The target is a DUF1877 family protein from Verrucomicrobiaceae.

Target sequence: MLFPEDDTEFEAGRYLDIDKSWQIIHFLLTGDALDGDEPLCNAVMGGTEIGDVEVVYGPARFLLPEQVVEVATALTSISEDELWNRFDIEAARKAEIYPQGWTGSETDRSYVLNHFKCLKTYFVDAANAQEPVILYLS

Starting minibinder: QLPSPIVIITMSLRDPFKELFKNLNDDDDLDDEELERAYRRYNRYIRRRLIERVTEILEEEEERKRAAQ

The two are predicted to dock like this:
Amino acid sequence: MLFPEDDTEFEAGRYLDIDKSWQIIHFLLTGDALDGDEPLCNAVMGGTEIGDVEVVYGPARFLLPEQVVEVATALTSISEDELWNRFDIEAARKAEIYPQGWTGSETDRSYVLNHFKCLKTYFVDAANAQEPVILYLS
Amino acid sequence: QLPSPIVIITMSLRDPFKELFKNLNDDDDLDDEELERAYRRYNRYIRRRLIERVTEILEEEEERKRAAQ
Repeated sequence: MLFPEDDTEFEAGRYLDIDKSWQIIHFLLTGDALDGDEPLCNAVMGGTEIGDVEVVYGPARFLLPEQVVEVATALTSISEDELWNRFDIEAARKAEIYPQGWTGSETDRSYVLNHFKCLKTYFVDAANAQEPVILYLS
Repeated sequence: QLPSPIVIITMSLRDPFKELFKNLNDDDDLDDEELERAYRRYNRYIRRRLIERVTEILEEEEERKRAAQ
């Protein structure tokens, strides 16, 4: 037990957890498991590394407000149906998209698209408020 | 005056984290509720650290911009 159980002053900012949908969303947006072209790569795995905070699964990254606007604009140009039409079970399998086992079922579709909608909403809200965004693998 | 209005988006590796935590504590008997509490506690700490650090970065950027004018 290394950390206190409660710290309510910590949570004045907004946060979104996209759960285990992060790599499939990134893959559908960019065609790449971890890389890809700006601005869409910056929705999940991009940004500027924050190298001096120890995060277990690699450094966190941040986006400046103007980058957030670019990402929000790009995300709003993609409907949920357009995103899901990119799903290819063999491609996702070959790319070993976490947590693996994506079959394209209706359960997978609902899970992924519900998180995509939240991601889009959070980026649009952050862009409108001229807020930076922090991204990290927890 | 904390925290700044910063949005945090997290991408879960919850299951690998729980296995790592068991291994670091040499305790295979930790139940899932204890593991979930450890995971949440770790993430509260990390989010606080990240907000503090990015706030510093943005303040330093503003100072550099003012000094260059």

Every structure and binding outcome here comes from prediction rather than measurement.

## Step 1: Leu13

With methionine in place of Leu13, the binder is predicted to bind better than the starting design. This loop residue stays against target Trp22, Tyr57 and Tyr98 and trades Leu137 for Ser138. Flexible methionine may fit among the aromatic rings more easily than branched leucine. This design becomes the baseline.

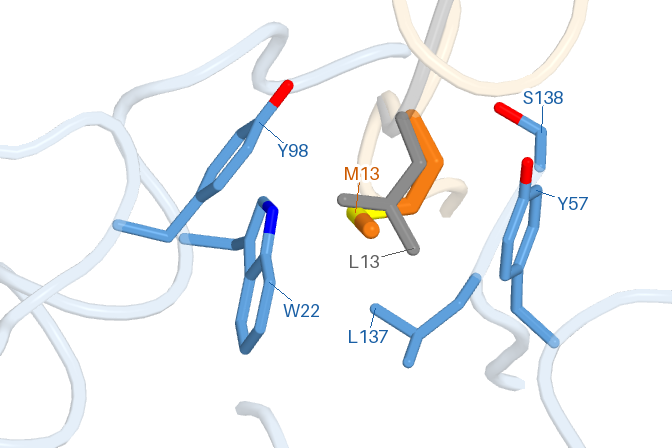
Methionine (orange) in place of binder Leu13 (gray), with target Trp22, Tyr57 and Tyr98 (blue). These views use one predicted model apiece and draw its polar contacts as dashes; the discussion ignores those that don't recur across predictions.

## Step 2: Met11

With valine in place of Met11, predicted binding deteriorates sharply relative to the baseline. This binder strand position keeps its backbone hydrogen bonds and still touches target Ile18, Trp22 and Leu137, but loses its packing against Val44, Leu135 and Tyr136. Valine is probably too short for this hydrophobic pocket. Methionine stays.

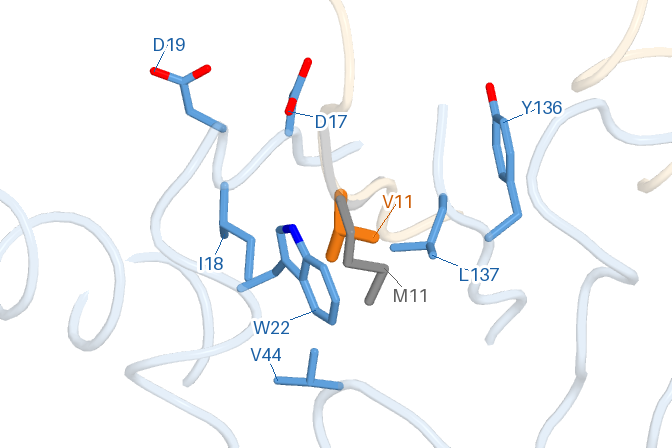
Valine in place of binder Met11, with target Ile18, Trp22, Val44 and Leu137.

## Step 3: Ile6, Met13 and Tyr39

This variant has phenylalanine in place of Ile6, leucine in place of Met13 and glutamine in place of Tyr39. Its modelled binding is judged far worse than the baseline's. Phenylalanine keeps the contacts with target Pro132 and Ile134, but leucine loses target Trp22, and glutamine, in the binder's second helix, gives up tyrosine's hydrogen bonds to target Ser138. Either loss could contribute, and none of the changes is kept.

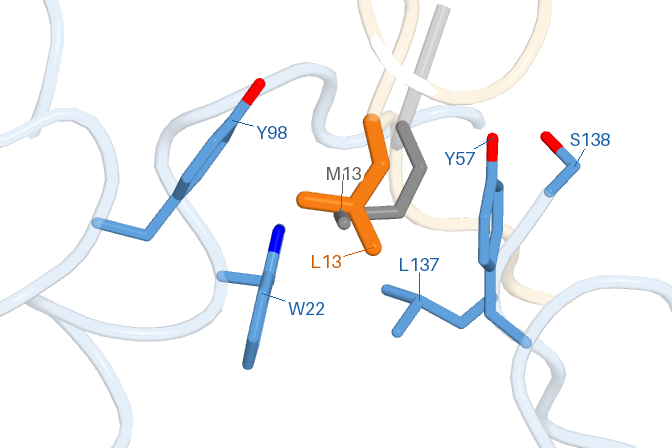
Leucine in place of binder Met13, with target Trp22, Tyr57 and Tyr98.

## Step 4: Met11

Computed affinity falls steeply with aspartate in place of Met11. Methionine's hydrophobic packing disappears, a negative charge sits near target Asp19, and the binder shifts. Charge repulsion and an emptied pocket are the likely causes. The change is dropped.

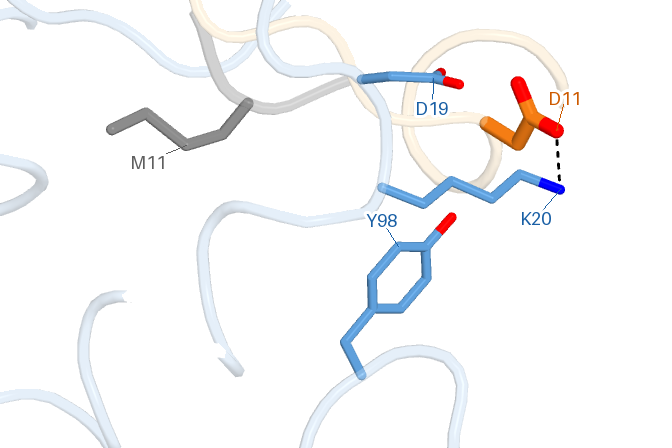
Aspartate in place of binder Met11, with the old binder laid onto the new pose beside target Asp19, Lys20 and Tyr98.

## Step 5: Met13

According to the prediction, the variant with arginine in place of Met13 binds worse than the baseline. Arginine still reaches target Trp22, Tyr57 and Tyr98, and the position even gains backbone hydrogen bonds. Its charge may be costly to shelter from water among these rings. Methionine remains.

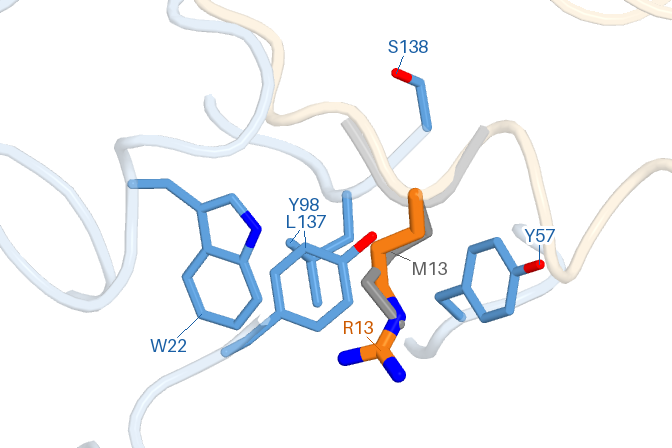
Arginine in place of binder Met13, with target Trp22, Tyr57 and Tyr98.

## Step 6: Arg47

With histidine in place of Arg47, modelled binding deteriorates greatly. Arginine extends from the binder's second helix to target Tyr15 and Tyr136, whereas histidine meets only Tyr15. Shorter reach or loss of the positive charge could be responsible. The baseline stands.

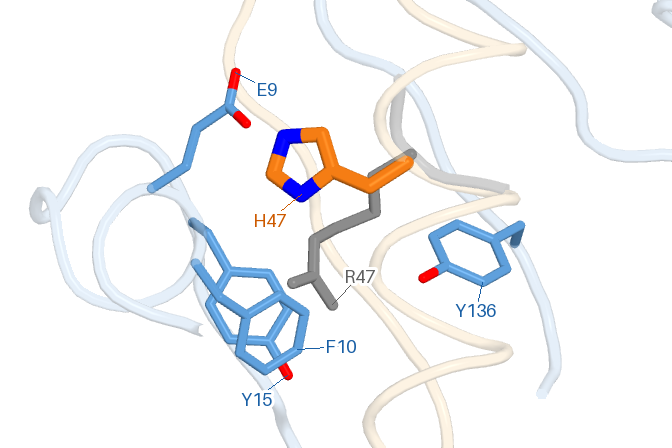
Histidine in place of binder Arg47, with target Tyr15 and Tyr136.

## Step 7: Ile57

Valine in place of Ile57 is judged about equal to the baseline in predicted binding. Both side chains rest on target Phe62 from late in the second helix, so isoleucine's extra carbon seems to add little. The change is not carried forward.

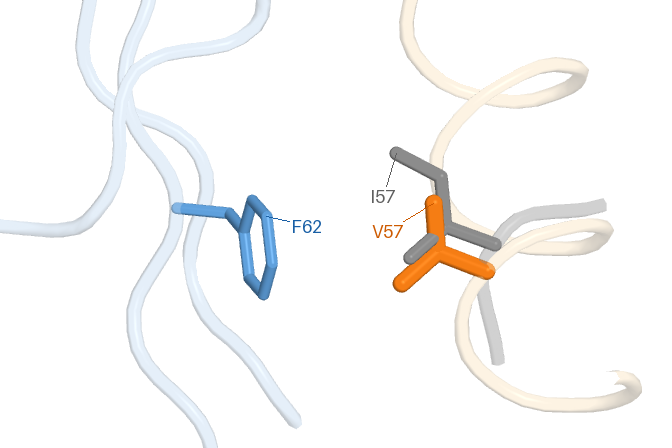
Valine in place of binder Ile57, with target Phe62.

## Step 8: Pro16

Expected affinity drops sharply with isoleucine in place of Pro16. This residue in the binder's first helix still touches target Tyr57 but loses its backbone hydrogen bond to it, and contacts along the binder strand rearrange. Isoleucine may disturb the backbone shape that supports this bond. Proline stays.

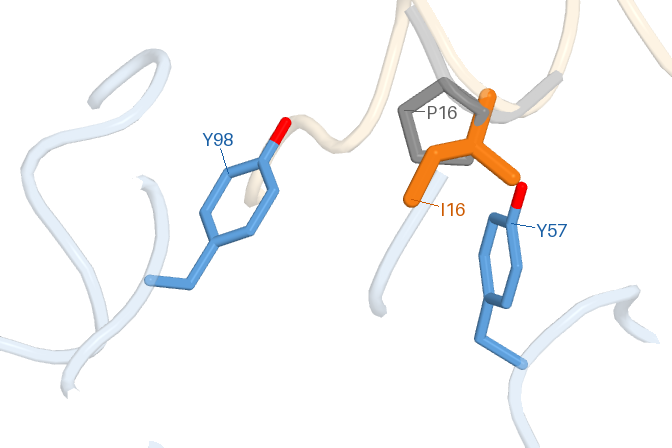
Isoleucine in place of binder Pro16, with target Tyr57 and Tyr98.

## Step 9: Met11, Met13 and Ile57

With isoleucine in place of Met11 and tryptophan in place of both Met13 and Ile57, the design is predicted to bind far worse than the baseline. The binder shifts, and its Ile11 leaves the pocket, only grazing target Asp19 and Ser138. Binder Trp13 loses target Trp22 and Tyr98, while binder Trp57 adds target Leu64. The lost packing plausibly dominates, though no single change can be blamed. All are discarded.

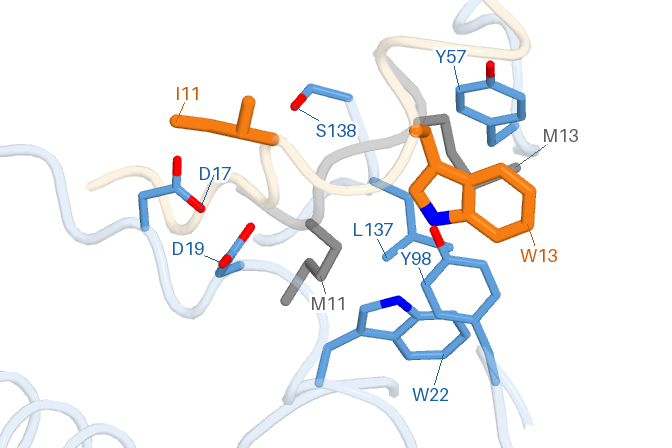
Isoleucine in place of binder Met11 and tryptophan in place of Met13, with the old binder laid onto the new pose beside target Asp19, Trp22, Tyr57 and Ser138.

## Step 10: Met11

With leucine in place of Met11, computed binding improves. Leucine loses target Leu135 but keeps Ile18, Trp22, Val44, Tyr136 and Leu137, along with the backbone pairing. It reaches farther than valine and is less flexible than methionine, which may let it fill the pocket at lower cost. Leu11 joins Met13 in the baseline.

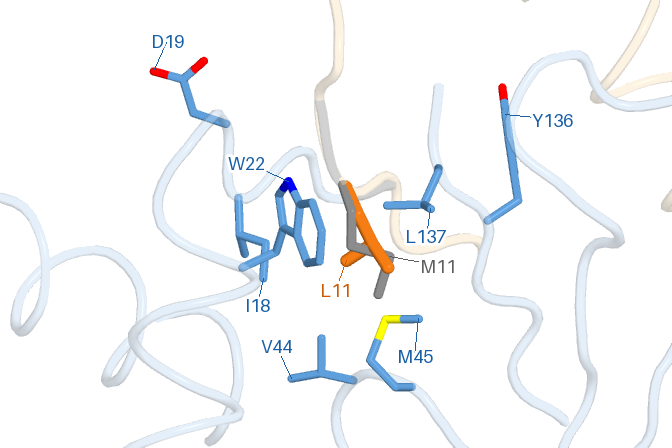
Leucine in place of binder Met11, with target Ile18, Trp22, Val44 and Leu137.

## Step 11: Arg47

Tryptophan in place of Arg47 is judged far worse than the baseline in modelled binding. It lies against target Tyr15 and Tyr136 just as arginine does, so these contacts do not explain the result. Since histidine also fares badly, arginine's charge or flexibility may matter. Arginine is retained.

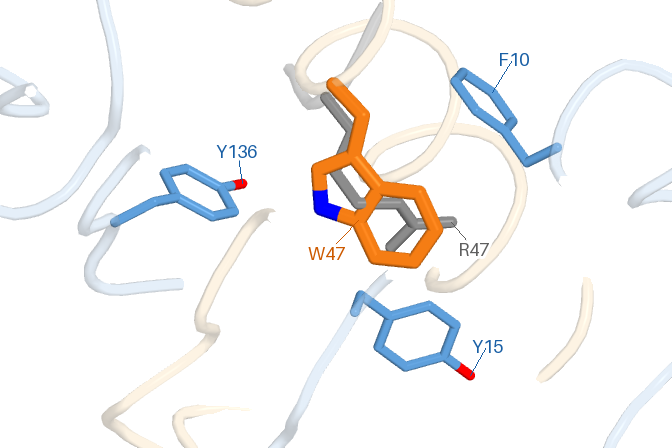
Tryptophan in place of binder Arg47, with target Phe10, Tyr15 and Tyr136.

## Step 12: Asn43

Predicted affinity decreases greatly with serine in place of Asn43. Asparagine hydrogen-bonds from the second helix to target Tyr136, which serine hardly reaches. New contacts elsewhere apparently cannot make up for that bond, and the change is dropped.

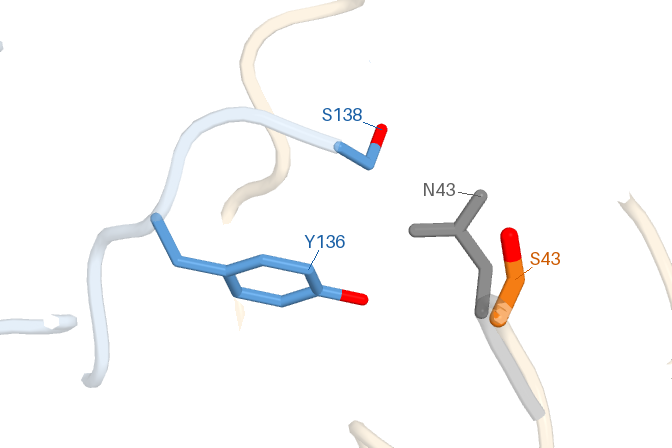
Serine in place of binder Asn43, with target Tyr136 and Ser138.

## Step 13: Ala38

According to the prediction, the variant with tyrosine in place of Ala38 binds much like the baseline. Neither residue makes lasting contact with the target from this second-helix position, which probably explains the tolerance. Alanine stays.

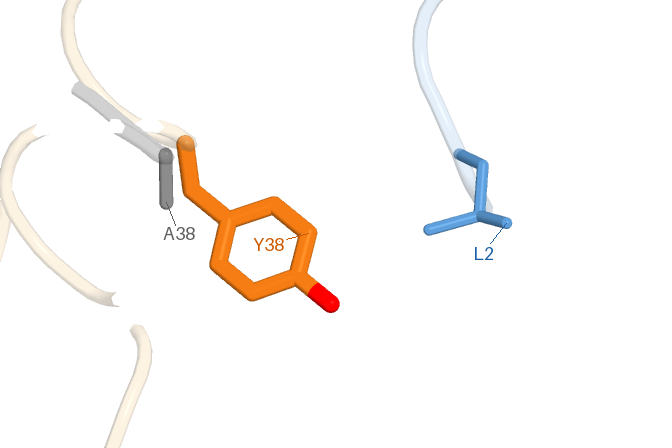
Tyrosine in place of binder Ala38, with target Leu2.

## Step 14: Val7, Thr10 and Pro16

With alanine in place of Val7, glutamine in place of Thr10 and glutamate in place of Pro16, predicted binding improves. On the binder strand, Ala7 keeps its backbone pairing but touches target Tyr122 instead of Arg14, Glu131 and Val133. Binder Gln10 exchanges a hydrogen bond to target Asp17 for one to Tyr136.

Binder Glu16 preserves the backbone bond to target Tyr57 that isoleucine loses, and adds a hydrogen bond to Tyr98. Nearby, binder Arg14 gains a salt bridge to target Asp19. The new polar contacts may help, but their effects cannot be separated. All three changes enter the baseline.

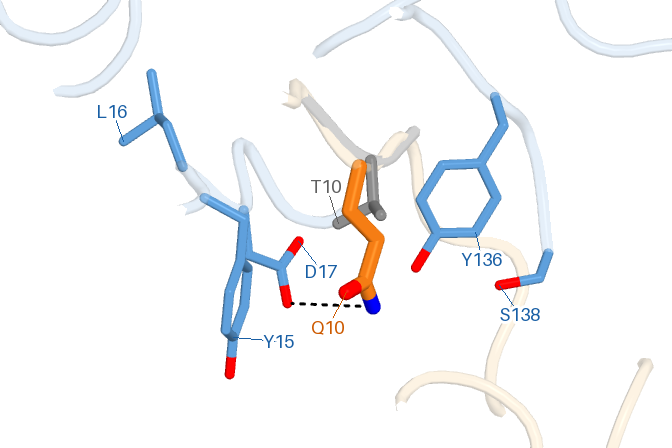
Glutamine in place of binder Thr10, with target Leu16, Asp17 and Tyr136.

## Step 15: Arg41, Tyr45 and Ile51

The second helix takes glutamate in place of Arg41, phenylalanine in place of Tyr45 and arginine in place of Ile51. Computed binding is judged roughly equivalent to the baseline's. Binder positions 41 and 45 lose touch with the target's N-terminal loop, while position 51 trades packing on target Ala12 for a salt bridge to Glu9 and a hydrogen bond to the backbone of target Arg14. Gains and losses may cancel. None of the changes is kept.

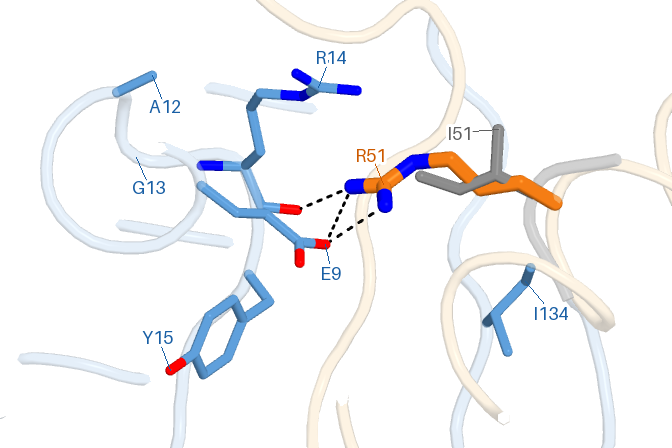
Arginine in place of binder Ile51, with target Glu9, Ala12 and Arg14.

## Step 16: Arg41

Expected affinity is essentially maintained with asparagine in place of Arg41. Arginine only brushes the acidic target stretch from Pro4 to Asp7, and asparagine settles against Asp6. The position seems to contribute little, and the baseline stands.

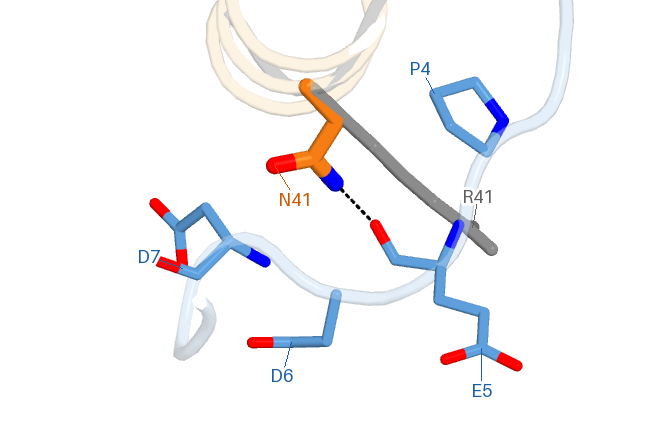
Asparagine in place of binder Arg41, with target Pro4, Glu5, Asp6 and Asp7.

## Step 17: Ile8, Met13 and Tyr45

With valine in place of Ile8, isoleucine in place of Met13 and arginine in place of Tyr45, the design is predicted to bind worse than the baseline. Binder positions 8 and 13 keep their partners, while position 45 loses target Met1 and Pro4. That loss is tolerated in step 15, so a subtler misfit in the strand or loop is possible, but the contacts do not settle it. The changes are dropped.

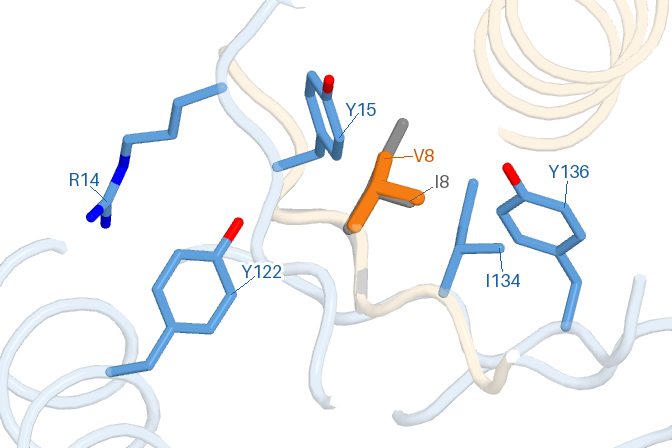
Valine in place of binder Ile8, with target Tyr15, Tyr122, Ile134 and Tyr136.

## What the predictions favor

The best design comes from step 14 and is predicted to bind far better than the start. It carries alanine in place of Val7, glutamine in place of Thr10, leucine in place of Met11, methionine in place of Leu13 and glutamate in place of Pro16.

Final sequence: QLPSPIAIIQLSMRDEFKELFKNLNDDDDLDDEELERAYRRYNRYIRRRLIERVTEILEEEEERKRAAQ

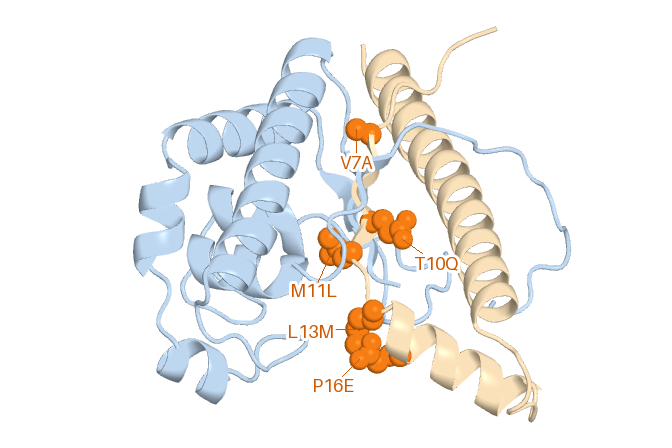
The final complex, with the target pale blue, the binder pale orange and the side chains that differ from the start as orange spheres.

The predictions favor a binder strand, at positions 7 to 11, whose backbone pairs with target Leu16 and Ile18 on one side and Pro132 to Ser138 on the other. Binder position 11 needs a hydrophobic side chain long enough to reach target Val44, with leucine the best tried. Position 13 does best with methionine among target Trp22, Tyr57 and Tyr98, and position 16 with a residue that preserves the backbone bond to target Tyr57, as proline and glutamate do. On the second helix, binder Asn43 and Arg47 are favored beside target Tyr136, while positions 38, 41 and 57 tolerate the single changes tried.

The predictions disfavor a short or acidic residue at binder position 11, arginine at 13, isoleucine at 16, serine at 43, and histidine or tryptophan at 47.